# Mutating a minibinder against an ArnR1-like winged helix domain

The target is an ArnR1-like winged helix-turn-helix domain-containing protein from Flavobacterium dankookense.

Target sequence: MMIKQYIVYIIQMFNFKLKEMNYKIIILKIFKENQTLGVHKLDRLFHDVVDFSISWVPILQEMREENLVKKNGYEITKKGIEYLQKNSN

Starting minibinder: MTYTLTNNSPDKLVYVSVAASEEEEKTLNIVLFRIKPGGSAIVRLREEGEPGYKYSDEPTEVDIPAKDSFYATAKDADDNDVTLTITQ

Backbone model:
């Protein structure tokens, strides 16, 4: 039955997007809670709570494109703060 | 062109970021890796290499897309700056 496989595919895509959103939330919290960041500090803080097999780099690059954080450096934007407020526990 | 990066600490891991330049680090075109106490790693400059990010645990060698120089930063687990010995 092809309808069941389509539903499974939609559920799997939804779960993948939820995981990606969770990583963005973690990164935004790190940005908000730390006045100074660099590659090393962000990497350590992220991997305190996320498995080493998950890279934050492509996620942060996407967040820069989405204007959740500034294009350069490690600064959260107003849009990033709003995203965090809407999607935080 | 190759460089050997040596962790001179007898008891601490060193966390290393290498990039073709400081500007490439800012755009996250970096290789992140660790060097065990007393260990070393080779950075190979390959002008035709792919830019991008990479994590390696404790590699013997990493490639970066650079011509004749590179930018490196190193920290210990407490986020203190570490000076690596860099030789050719």
């Amino acid at each position: 039955m092809m309808i069941k496989q389509y539903i499974v595919y939609i559920i799997q895509m939804f779960n993948f997007k939820l995981k990606e959103m969770n990583y963005k939330i973690i990164i935004l919290k790190i940005f908000k809670e730390n006045q100074t960041l660099g590659v090393h500090k962000l990497d350590r803080l992220f991997h305190d709570v996320v498995d080493f097999s998950i890279s934050w780099v492509p996620i942060l690059q996407e967040m820069r494109e989405e204007n959740l954080v500034k294009k350069n450096g490690y600064e959260i934007t107003k849009k990033g703060i709003e995203y965090l407020q809407k999607n935080s526990n | 062109m190759t460089y050997t990066l040596t962790n001179n600490s007898p008891d601490k891991l060193v966390y290393v970021s290498v990039a073709a330049s400081e500007e490439e680090e800012k755009t996250l075109n970096i290789v992140l890796f660790r060097i065990k106490p007393g260990g070393s790693a080779i950075v190979r400059l390959r002008e035709e290499g792919e830019p991008g990010y990479k994590y390696s645990d404790e590699p013997t060698e990493v490639d970066i897309p650079a011509k004749d120089s590179f930018y490196a930063t190193a920290k210990d687990a407490d986020d203190n700056d570490v000076t690596l010995t860099i030789t050719q």

All structures and binding effects described here are computed, and only experiments could confirm them.

## 1. S17->N and L32->Y

On the binder's strands, S17 grazes target V39 and H40, while L32 rests against target V39 and W56. Together, the mutations are predicted to destabilize the complex severely. No reliable pose emerges. Tyrosine may crowd a site that fits leucine, but either change could be responsible.

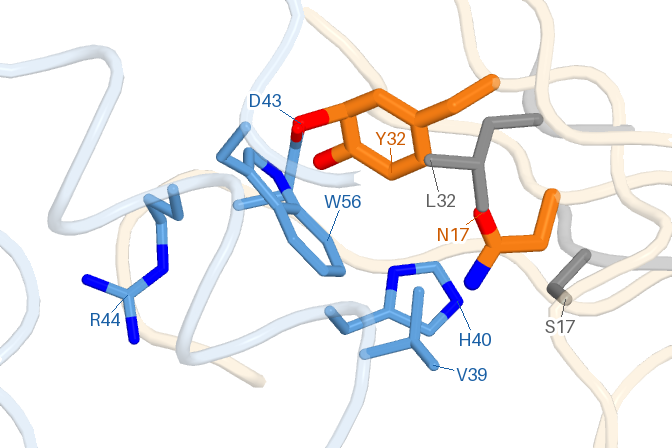
L32->Y and S17->N near target V39, H40 and W56, with old side chains gray, new ones orange and target residues blue. In every panel, a dashed line is a polar contact in that particular model; only those that persist from model to model count as bonds in the text.

## 2. T73->D

Binder strand residue T73 hydrogen-bonds to target H40, partly through the backbone. Predicted binding is essentially unchanged, and threonine stays. Aspartate preserves the bonds, suggesting that either small polar residue serves. Elsewhere, binder Y15 meets target R44, while binder E25 leaves target V39.

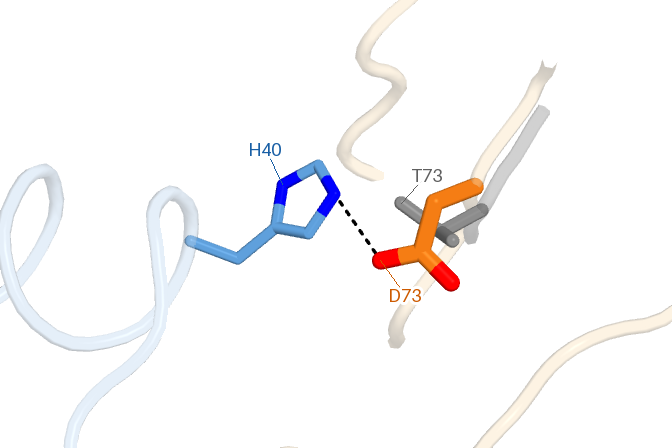
T73->D beside target H40.

## 3. L28->D

From a binder loop, L28 nestles among target W56, V57, L60, Q61 and R64. The modelled interaction gets much weaker, with no dependable pose. A short, charged side chain probably cannot replace leucine on this largely hydrophobic patch, even with an arginine nearby.

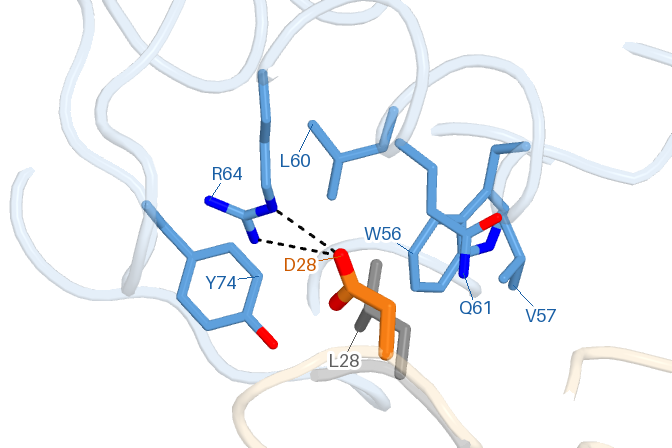
L28->D among target W56, V57, L60, Q61 and R64.

## 4. L28->Q and K75->Q

Binder L28 covers that same patch, and strand residue K75 lies against target H40. This variant comes out behind in the prediction. Q75 still touches H40. Q28 keeps W56 and L60 and hydrogen-bonds to target R64 and Y74, but gives up V57 and Q61, and binder K26 loses its backbone bond to R64. Polar bonds may be poor compensation for leucine's packing, though Q75 could also explain the loss.

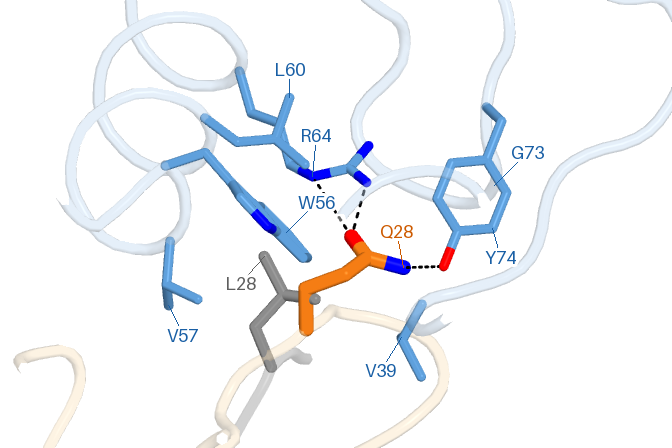
L28->Q near target W56, L60, R64 and Y74.

## 5. T73->Y and K75->R

Binder T73 and K75 both engage target H40, by hydrogen bonding and packing respectively. The pair of mutations is predicted to weaken binding. The pose is too uncertain to interpret, although two bulkier side chains might crowd the histidine.

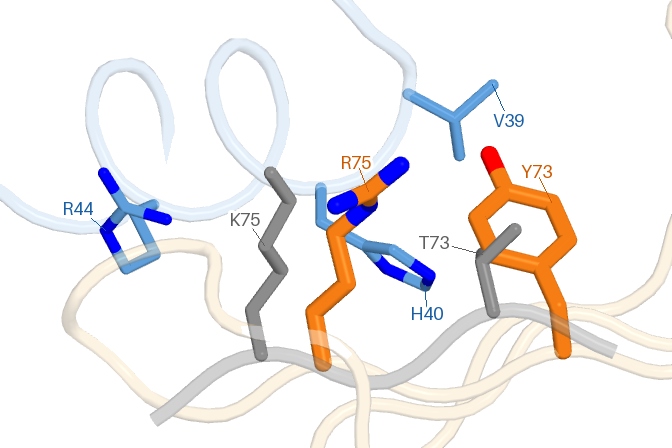
T73->Y and K75->R near target V39, H40 and R44.

## 6. D79->Q

Binder loop residue D79 forms a salt bridge with target R44. With glutamine, the modelled interaction gets stronger, and this variant becomes the running best. Q79 trades the salt bridge for packing against target H40 and K41 and hydrogen bonds to their backbone. A longer, neutral side chain seems to fit this helix better than an aspartate paired with R44.

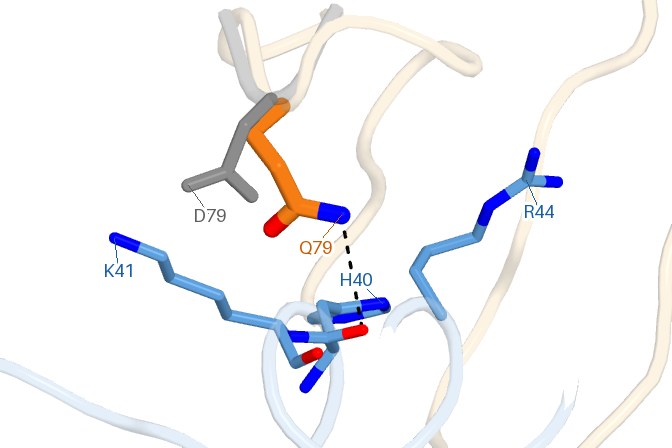
D79->Q with target H40, K41 and R44.

## 7. K75->R

Binder K75, which leans on target H40, now changes alone. Arginine falls behind the running best in the prediction. It retains both the charge and the H40 contact, so the contacts do not explain the loss. Its broad guanidinium group may fit less well than lysine's slender tip.

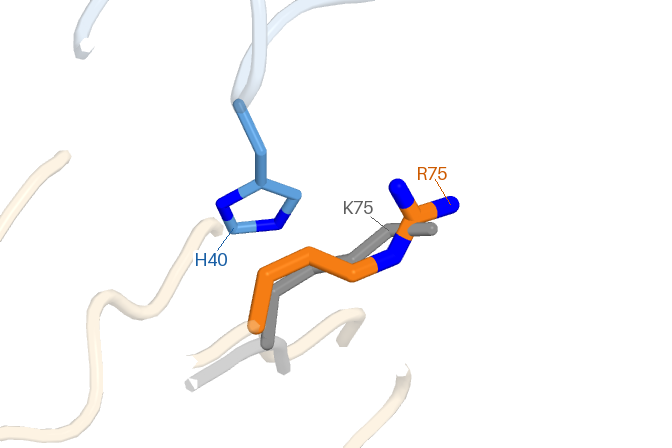
K75->R beside target H40.

## 8. K75->Q

The same binder lysine on target H40 gives way to a neutral amide. The mutation is predicted to weaken binding sharply. Q75 still reaches H40, but binder Q79 loses its packing on H40 and its bond to the target K41 backbone. Lysine may therefore help keep its neighbor seated.

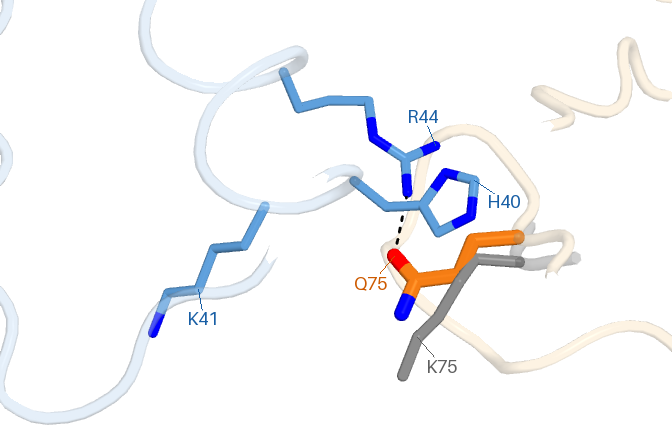
K75->Q with target H40, K41 and R44.

## 9. Y53->E

In the running best, binder loop residue Y53 lies against target S55 and V57. The change is predicted to stabilize the complex and is carried forward. E53 makes no lasting target contact, but binder I30 now reaches target V57, and binder L32 reaches target D43. Removing the ring plausibly lets these aliphatic residues settle closer.

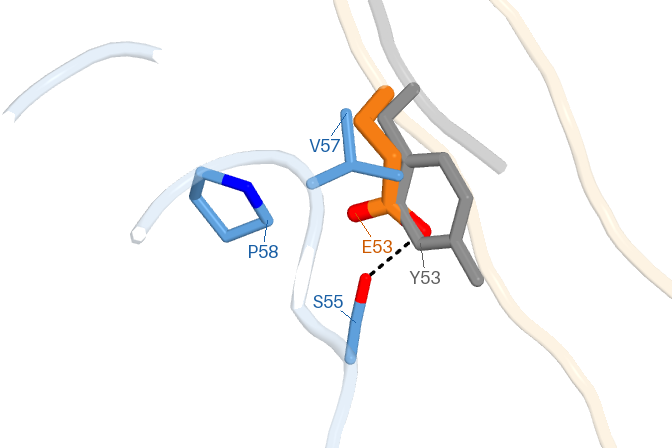
Y53->E near target S55, V57 and P58.

## 10. A74->Q and Q79->T

Binder strand residue A74 only brushes target H40, while Q79 packs and hydrogen-bonds at target H40 and K41. The variant comes out far behind in the prediction and yields no trustworthy pose. Threonine may be too short to stand in for Q79, or glutamine too large for position 74; the two effects cannot be separated.

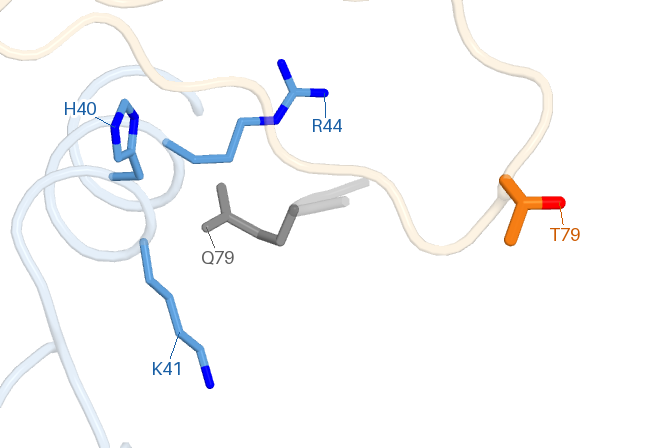
Q79->T near target H40, K41 and R44, with the variant laid onto the earlier design's pose.

## 11. Y15->T and K75->Y

Binder strand residue Y15 skims target H40, on which binder K75 also rests. The modelled interaction becomes far weaker. Y75 touches H40 and hydrogen-bonds to target D43, while T15 grazes target D43 and F52. The pose shifts, creating some contacts but separating binder K26, L28 and L32 from target R64, Q61 and V39, respectively. That rearrangement probably outweighs the gains, and either mutation could drive it.

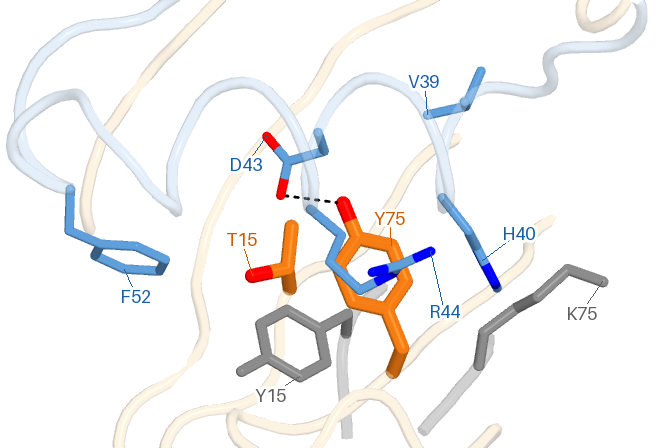
K75->Y and Y15->T near target H40, D43 and F52.

## 12. T27->L and Y55->D

T27, in the binder's helix, has only glancing contact with target Q61 and R64. Binder loop residue Y55 sits against target H47, F52 and S55. These mutations are predicted to strengthen binding, and both enter the running best. L27 remains peripheral and D55 has no persistent partner, so their contacts do not account for the gain. Shedding the ring may ease the fit, but neither mutation is tested alone.

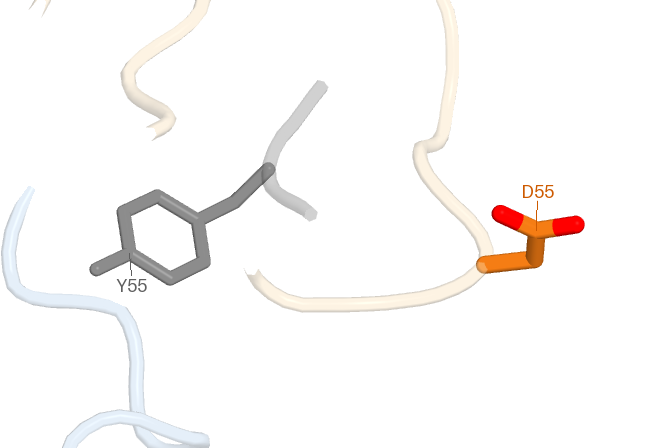
Y55->D, with the old binder laid onto the new pose and no target residue close enough to draw.

## 13. A77->D

Binder loop residue A77 lies just within reach of target R44. The variant finishes level in the prediction and is not kept. D77 gains a salt bridge and a backbone hydrogen bond with R44, but the cost of stripping water from the charges may cancel the benefit.

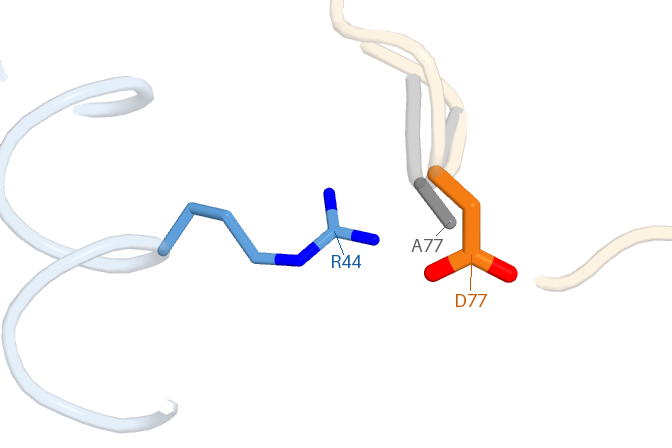
A77->D beside target R44.

## 14. V16->F

On a binder strand, V16 makes marginal contact with target H40. The modelled interaction holds steady, so valine remains. Phenylalanine is equally marginal, suggesting that its extra bulk finds no target surface to cover.

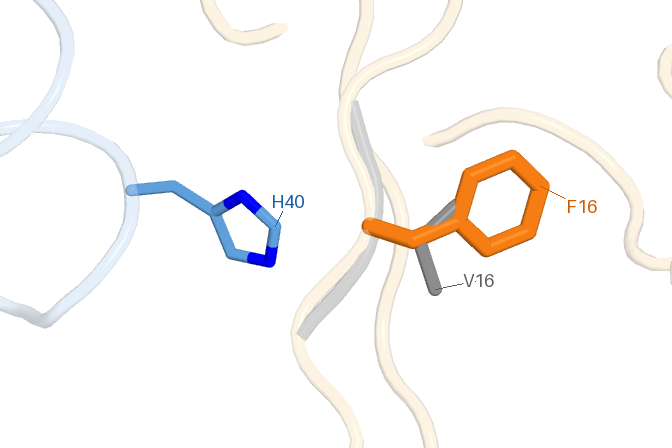
V16->F near target H40.

## 15. T60->I

Binder loop residue T60 has no regular contact with the target. Predicted binding stays about the same, and the mutation is not retained. Isoleucine also stays clear of the target, which likely explains the indifference.

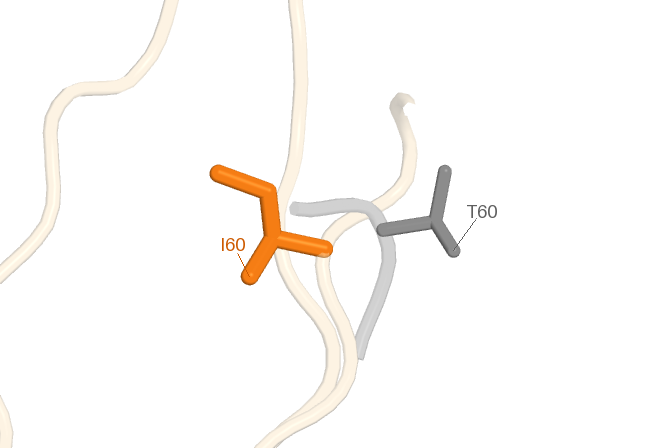
T60->I, with no target residue close enough to draw.

## 16. Q79->M

Binder Q79 lies along target H40 and K41 and bonds to their backbone. Methionine ties with it in the prediction, so glutamine stays. M79 keeps the packing without the hydrogen bonds, implying that reach and fit may matter more here than polarity.

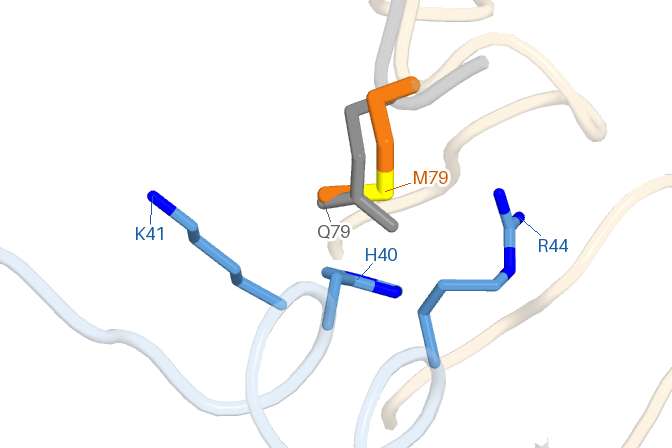
Q79->M with target H40, K41 and R44.

## The final design and what the target wants

The best design overall is variant 12, carrying T27->L, Y53->E, Y55->D and D79->Q. It comes out far ahead of the start in the prediction, with a confidently modelled interface.

Final sequence: MTYTLTNNSPDKLVYVSVAASEEEEKLLNIVLFRIKPGGSAIVRLREEGEPGEKDSDEPTEVDIPAKDSFYATAKDADQNDVTLTITQ

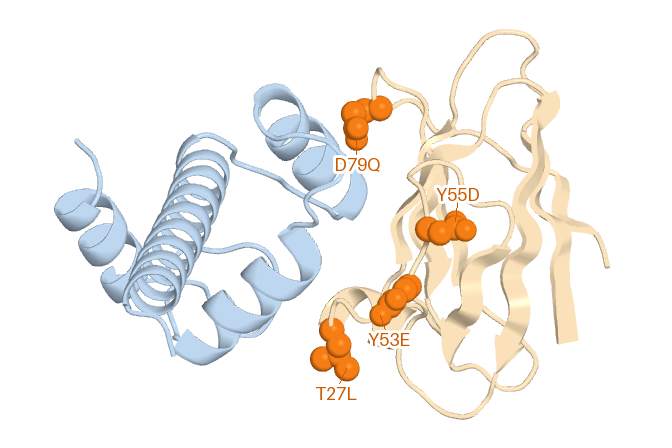
The final complex, with the target pale blue, the binder pale orange and side chains that differ from the start as orange spheres.

The predictions favor aliphatic side chains on the target's hydrophobic surface: binder L28 on target W56 and L60, I30 on V39 and V57, and L32 on V39 and W56. Binder K26 supports this region through a backbone bond to target R64. Charged or polar replacements for L28 are best avoided.

Around target H40, the predictions favor a small hydrogen-bonding residue at binder position 73, lysine at 75, and a long neutral side chain, glutamine or methionine, at 79. Every variant that replaces K75 is predicted to bind more weakly, and salt bridges to target R44 bring no computed advantage.

At binder positions 53 and 55, acidic residues free of the target are favored over contacting tyrosines, although the evidence for D55 is shared with L27. Added contacts alone are a poor guide here, especially when they come at the expense of the packing around target V39, H40 and W56.